Student: A tryptophan sits in a loop of this target, a phosphoesterase from Desulfovibrionaceae, facing an 87-residue helical minibinder.

Target: MKIAVISDTHLREPDKRLTEVFNKYLANADLLLHCGDLTTFSMWQFFCQHPNFHAALGNCDEWTLSDYLQPLESVNFHGLRIGIAHGWGSRSQVSLNVAQSFGPDFDLVCYGHTHIQDWSIVSGVQMLNPGSLTSPRDERPPCVAIVEVDEEQNMECSFVPVD

Starting binder: SMKEKLRKELEKVAMKIAWILTESQSLEADKVFNNFLKIIKKADEESLRKEIKEAKKILKNYAKTKDFEKQKEMLRKVVEKYKKYLQ

In silico complex, binder last:
Amino acid sequence: MKIAVISDTHLREPDKRLTEVFNKYLANADLLLHCGDLTTFSMWQFFCQHPNFHAALGNCDEWTLSDYLQPLESVNFHGLRIGIAHGWGSRSQVSLNVAQSFGPDFDLVCYGHTHIQDWSIVSGVQMLNPGSLTSPRDERPPCVAIVEVDEEQNMECSFVPVD
Amino acid sequence: SMKEKLRKELEKVAMKIAWILTESQSLEADKVFNNFLKIIKKADEESLRKEIKEAKKILKNYAKTKDFEKQKEMLRKVVEKYKKYLQ
């Protein structure tokens, strides 16, 4: 089973590049997660074409998206409890803040906001930040995070560069 | 349920306050949000409605204020108000 995780797209409208990324990397995932900052209703509608799409509200999202998105969201996927939040606080505290809001009963917590990739354990919680699909703030290229889940619920994460 | 709808509404408003505090570089944004989560967990419907109204008023007044120094003072008062729920 495959989970695709993206964040911080910061687009007002879907463009040709995003459509190509979606078709190549996102459309065939069993679960699609967006960790916030889409930022518009058009962008939300674009991702909703995926049959199993979930997102958290981010700080740059148009407030009208709060009719459809929550700042803290959870999903059950094949027995995994997955949390989604954009994040808040200083850059060094974002992962801790998010991890503590969900707690160790969550198997995976996905977040954004920093535009910096992360695959680490924080407060007993497996954390994932895919970075920004459009504006990464580390030396890494824009990526989609792909989490592969086996029959025993083991997770392997890879960051797949996109152009 | 109505109570769960009110909890989710307060969570959204509280998070927006936390993002404003984050943008202003307040070190207290996580404390304020954590206190909102405690209120959300324990409050009855009447209390949730009151807290939502108060938090929305904070956001409205903050949005109307154009003076940077006045905005900083408003945020200091927000921190003072909500850090008391840690005690």

How do they meet?

Tutor: That tryptophan is the target's Trp88, contacted by the binder's Met15, Ala18 and Trp19 in helix 1 and Phe33 in helix 2. Binder Lys12 lies near target Ser66 and Pro71. All structures and outcomes here come from computation, with no affinity measured.

Student: The first trial is Ala18→Met in the binder. What happens?

Tutor: It is expected to help. Both side chains touch the target's Trp88, but the longer methionine probably covers the ring better. Binder Leu27 and Asp30 gain contacts, while Glu11 and Phe33 leave target Leu72. This becomes the parent sequence, against which the next replacement is judged.

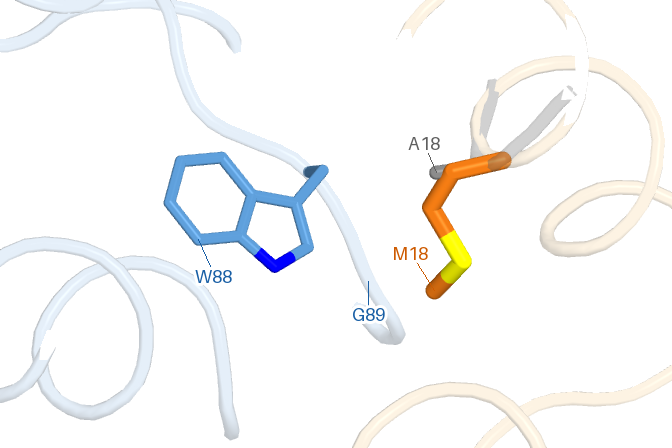
Ala18→Met near Trp88 and Gly89, with the old side chain gray, the new one orange and target residues blue. Here and below, any dashes link polar atoms that lie close in one sampled model; a bond that most other predictions lack is treated as absent in the text.

Student: What about Asp30→Asn, in helix 2?

Tutor: The predicted effect is neutral, so aspartate stays. Asparagine trades contacts with the target's Gly89 and Ser90 for one with Gln93, keeping the hydrogen bond to Asn97. The negative charge seems dispensable.

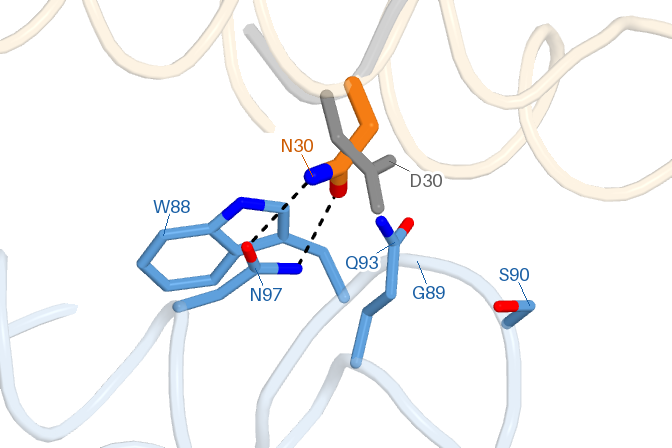
Asp30→Asn beside target Gly89, Ser90, Gln93 and Asn97.

Student: And Gln25→Glu + Asn61→Asp?

Tutor: The pair is predicted to improve binding and joins the parent sequence. In the binder's loop, Glu25 hydrogen-bonds to the backbone of target Arg91, where glutamine had no lasting contact. Position 61, in helix 3, stays off the target. An acid near arginine is plausible chemistry, but this trial cannot divide the credit.

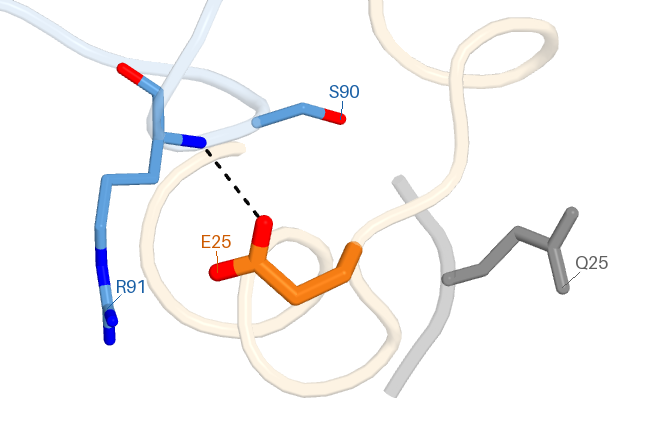
Gln25→Glu near target Ser90 and Arg91, with the old binder overlaid on the new pose.

Student: Back in helix 1, Lys12→Ile?

Tutor: No real change is expected, and lysine remains. Isoleucine gives up the target's Trp63 and a hydrogen bond to the Ser66 backbone, but still touches Ser66 and Pro71 and adds Gln70. Nonpolar packing may compensate.

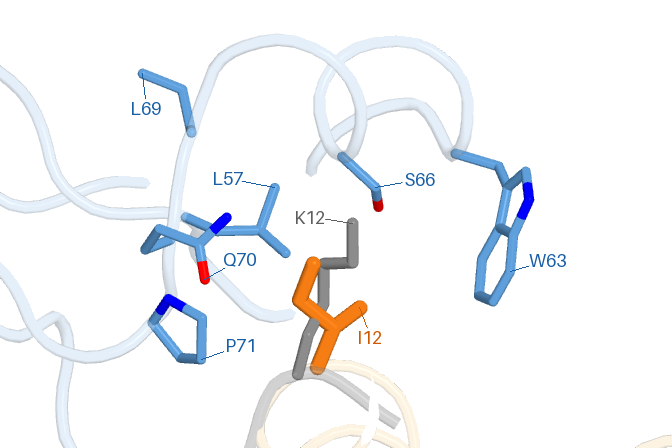
Lys12→Ile among target Trp63, Ser66, Gln70 and Pro71.

Student: How does Met15→Val fare?

Tutor: It is expected to hurt. Methionine spans the target's Pro71, Leu72 and Trp88, whereas the shorter valine misses Leu72, probably leaving this hydrophobic patch underfilled. Binder Lys8, Lys12 and Asp30 also lose contacts.

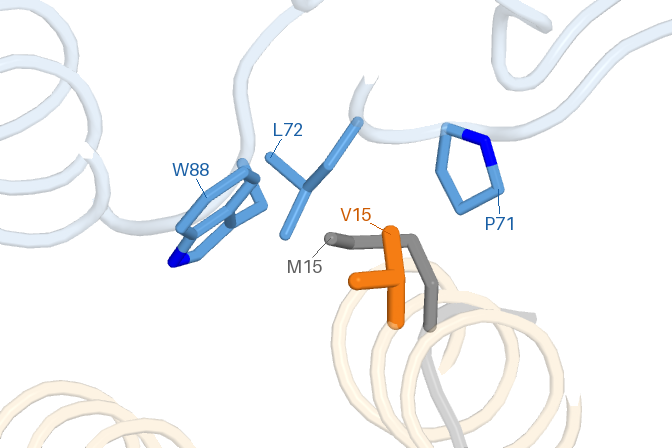
Met15→Val facing target Pro71, Leu72 and Trp88.

Student: Leu37→Lys, in helix 2?

Tutor: The predicted effect is strongly negative. Leucine rests against the target's Trp88; lysine instead hydrogen-bonds to Ser101. That bond seems a poor exchange for nonpolar cover of the ring, and binder Lys8 and Glu25 lose their hydrogen bonds to the target too.

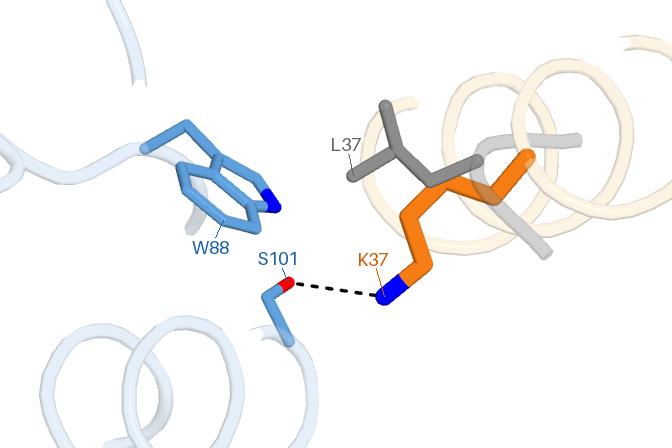
Leu37→Lys with target Trp88 and Ser101.

Student: What does Lys56→Ile do?

Tutor: Predicted binding is essentially unchanged. Neither side chain at this helix 3 position holds a contact with the target, and the parent sequence stays.

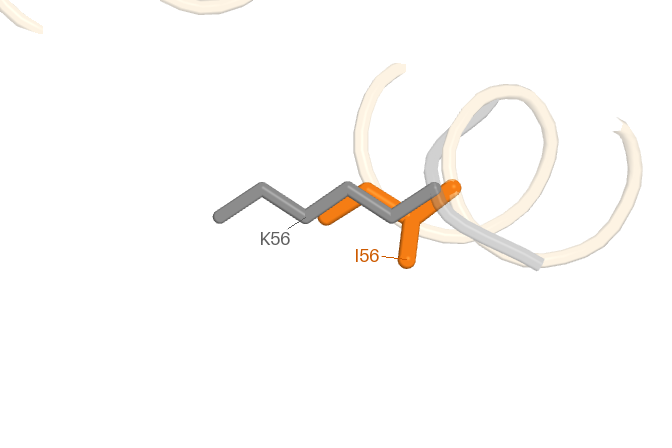
Lys56→Ile, with no target residue close enough to show.

Student: And Phe33→His?

Tutor: This is predicted to impair binding. Either ring touches the target's Trp88, but histidine is smaller and more polar, presumably a poorer partner. Binder Trp19 also loses target Leu57, and hydrogen bonds from binder Lys8 and Glu25 disappear.

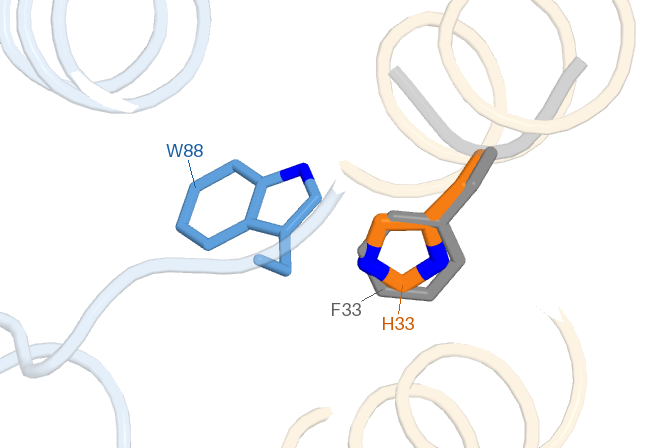
Phe33→His against target Trp88.

Student: Next is Glu11→Leu + Leu37→Ile.

Tutor: Together they are expected to hurt. In helix 1, Leu11 settles against the target's Pro71 and Leu72, which glutamate only grazed, and Ile37 keeps the Trp88 contact. Binder Trp19 gains target His86, but the Lys8 and Glu25 hydrogen bonds go. Neither replacement can be blamed alone.

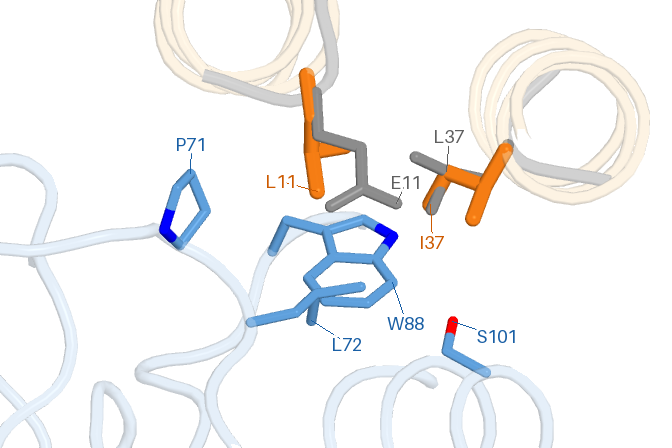
Glu11→Leu + Leu37→Ile near target Pro71, Leu72 and Trp88.

Student: What about Lys12→Tyr?

Tutor: It is predicted to impair binding sharply. Tyrosine reaches the target's Leu57, dropping Trp63 and the Ser66 hydrogen bond. Isoleucine lost those harmlessly, so bulk is the likelier problem: binder Trp19 loses Leu57 and Lys16 loses Trp63, as though crowded out. A new salt bridge from binder Glu25 to target Arg91 does not rescue it.

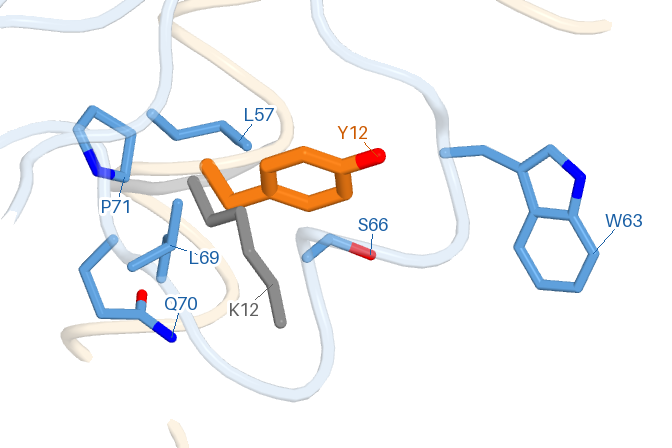
Lys12→Tyr among target Leu57, Trp63, Ser66 and Pro71.

Student: Further along helix 1, Thr22→Ser?

Tutor: The predicted effect is positive, and serine enters the parent sequence. In the previous parent, threonine only touches the target's Gly89; serine also hydrogen-bonds to its backbone. Removing the branch may ease that approach, and binder Glu25 now lies against target Arg91.

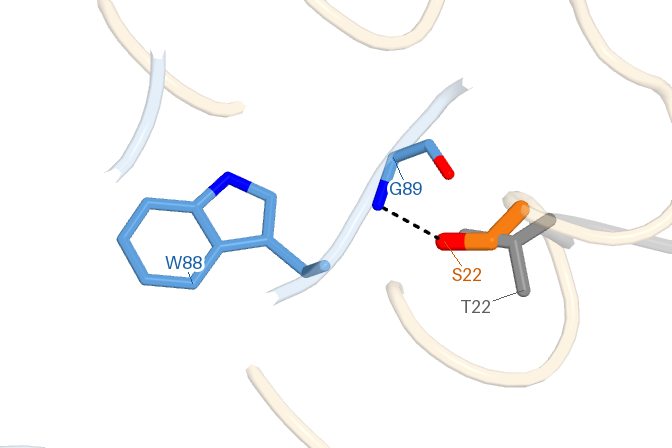
Thr22→Ser beside target Trp88 and Gly89.

Student: Arg7→Lys?

Tutor: The prediction is about the same, so arginine stays. This helix 1 position keeps its charge and has no persistent target contact either way.

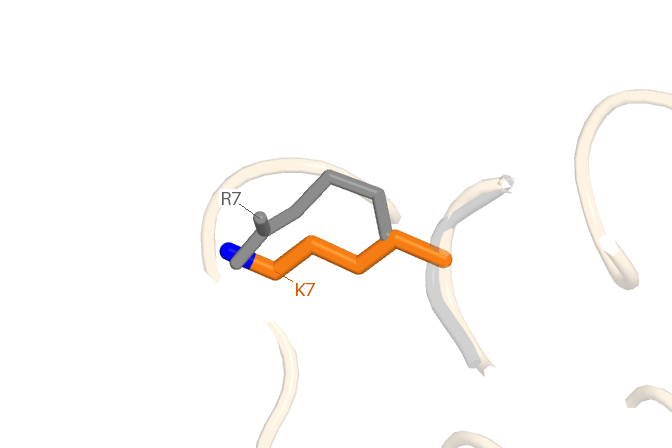
Arg7→Lys, with no target residue near enough to draw.

Student: How about Met15→Leu?

Tutor: It is expected to hurt badly. Leucine touches the same target residues, Pro71, Leu72 and Trp88, so its own contacts don't explain the drop. Binder Trp19 loses target Leu57, and Asp30 its bond to target Asn97. With valine also disfavored, the patch may need methionine's flexible, unbranched shape.

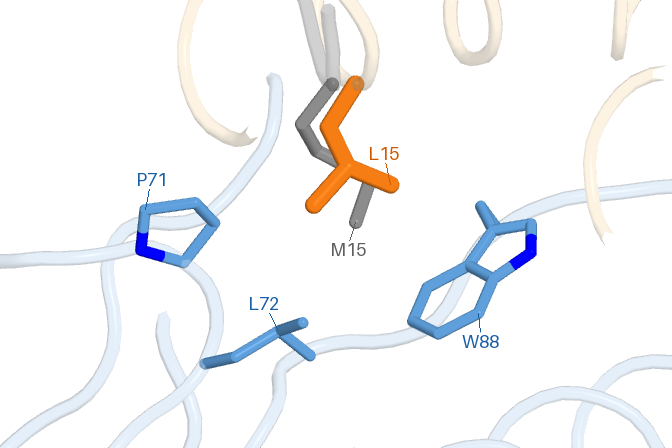
Met15→Leu facing target Pro71, Leu72 and Trp88.

Student: And Glu25→Lys, in the loop?

Tutor: The predicted effect is negative. Glutamate packs against the target's Arg91, forming a salt bridge and a hydrogen bond to its backbone. Lysine keeps none of this, probably because like charges repel.

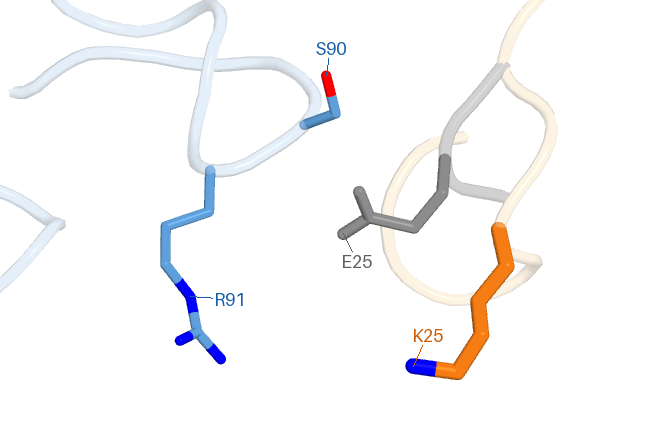
Glu25→Lys near target Ser90 and Arg91.

Student: What happens with Ser22→Gln?

Tutor: It is expected to make little difference, so serine remains. Glutamine preserves the contact and backbone hydrogen bond with target Gly89, and adds a bond to His113 without evident benefit. The Gly89 bond seems to matter more than small size.

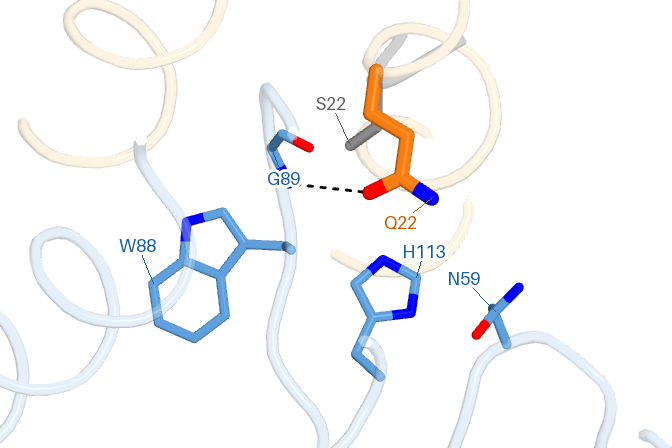
Ser22→Gln with target Asn59, Trp88, Gly89 and His113.

Student: And Leu27→Phe, in helix 2?

Tutor: That is predicted to impair binding. Leucine leans on the target's Gln93, while phenylalanine finds no stable contact, and binder Glu25 loses its packing against target Arg91. The rigid ring may not fit there.

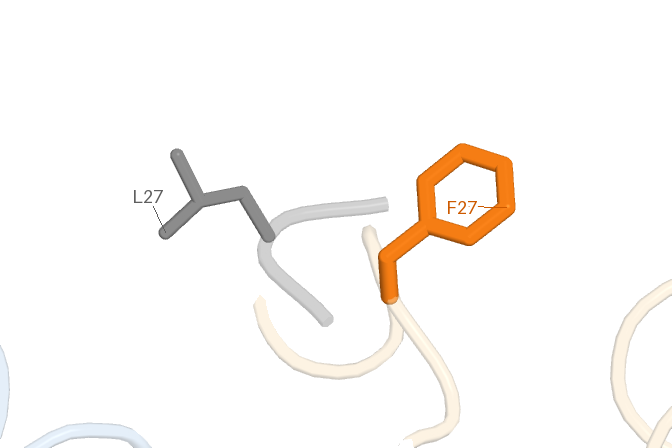
Leu27→Phe, with the old binder overlaid on the new pose and no target residue close enough to show.

Student: Which design comes out best overall?

Tutor: The one carrying Ala18→Met + Thr22→Ser + Gln25→Glu + Asn61→Asp. It is predicted to bind far better than the start, with a confidently modelled interface.

Final binder: SMKEKLRKELEKVAMKIMWILSESESLEADKVFNNFLKIIKKADEESLRKEIKEAKKILKDYAKTKDFEKQKEMLRKVVEKYKKYLQ

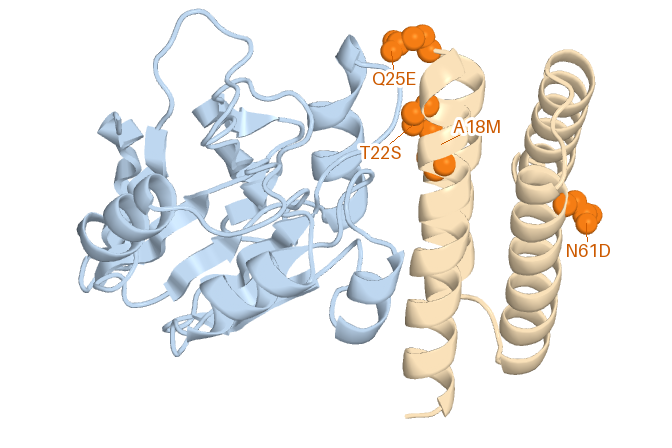
The final complex, with the target pale blue, the binder pale orange and changed side chains as orange spheres.

Student: So what does this target want from a binder?

Tutor: The predictions favor a hydrophobic cluster around target Trp88, built from binder Met15, Met18, Trp19, Phe33 and Leu37. Trp19 also contacts target Leu57 to Asn59 and bonds to the Gly87 backbone, though no trial replaces it.

Around that cluster, they favor serine or glutamine at binder position 22 for the target's Gly89 backbone, glutamate at 25 for Arg91, leucine at 27 for Gln93, and aspartate or asparagine at 30 for Asn97. Binder position 12 accepts lysine or isoleucine, while the replacements at 7 and 56 hardly matter.

They disfavor valine or leucine at 15, lysine at 25 or 37, histidine at 33, and aromatic bulk at 12 or 27. An extra hydrogen bond or nonpolar contact does not by itself raise predicted affinity, especially when the packing around Trp88 suffers.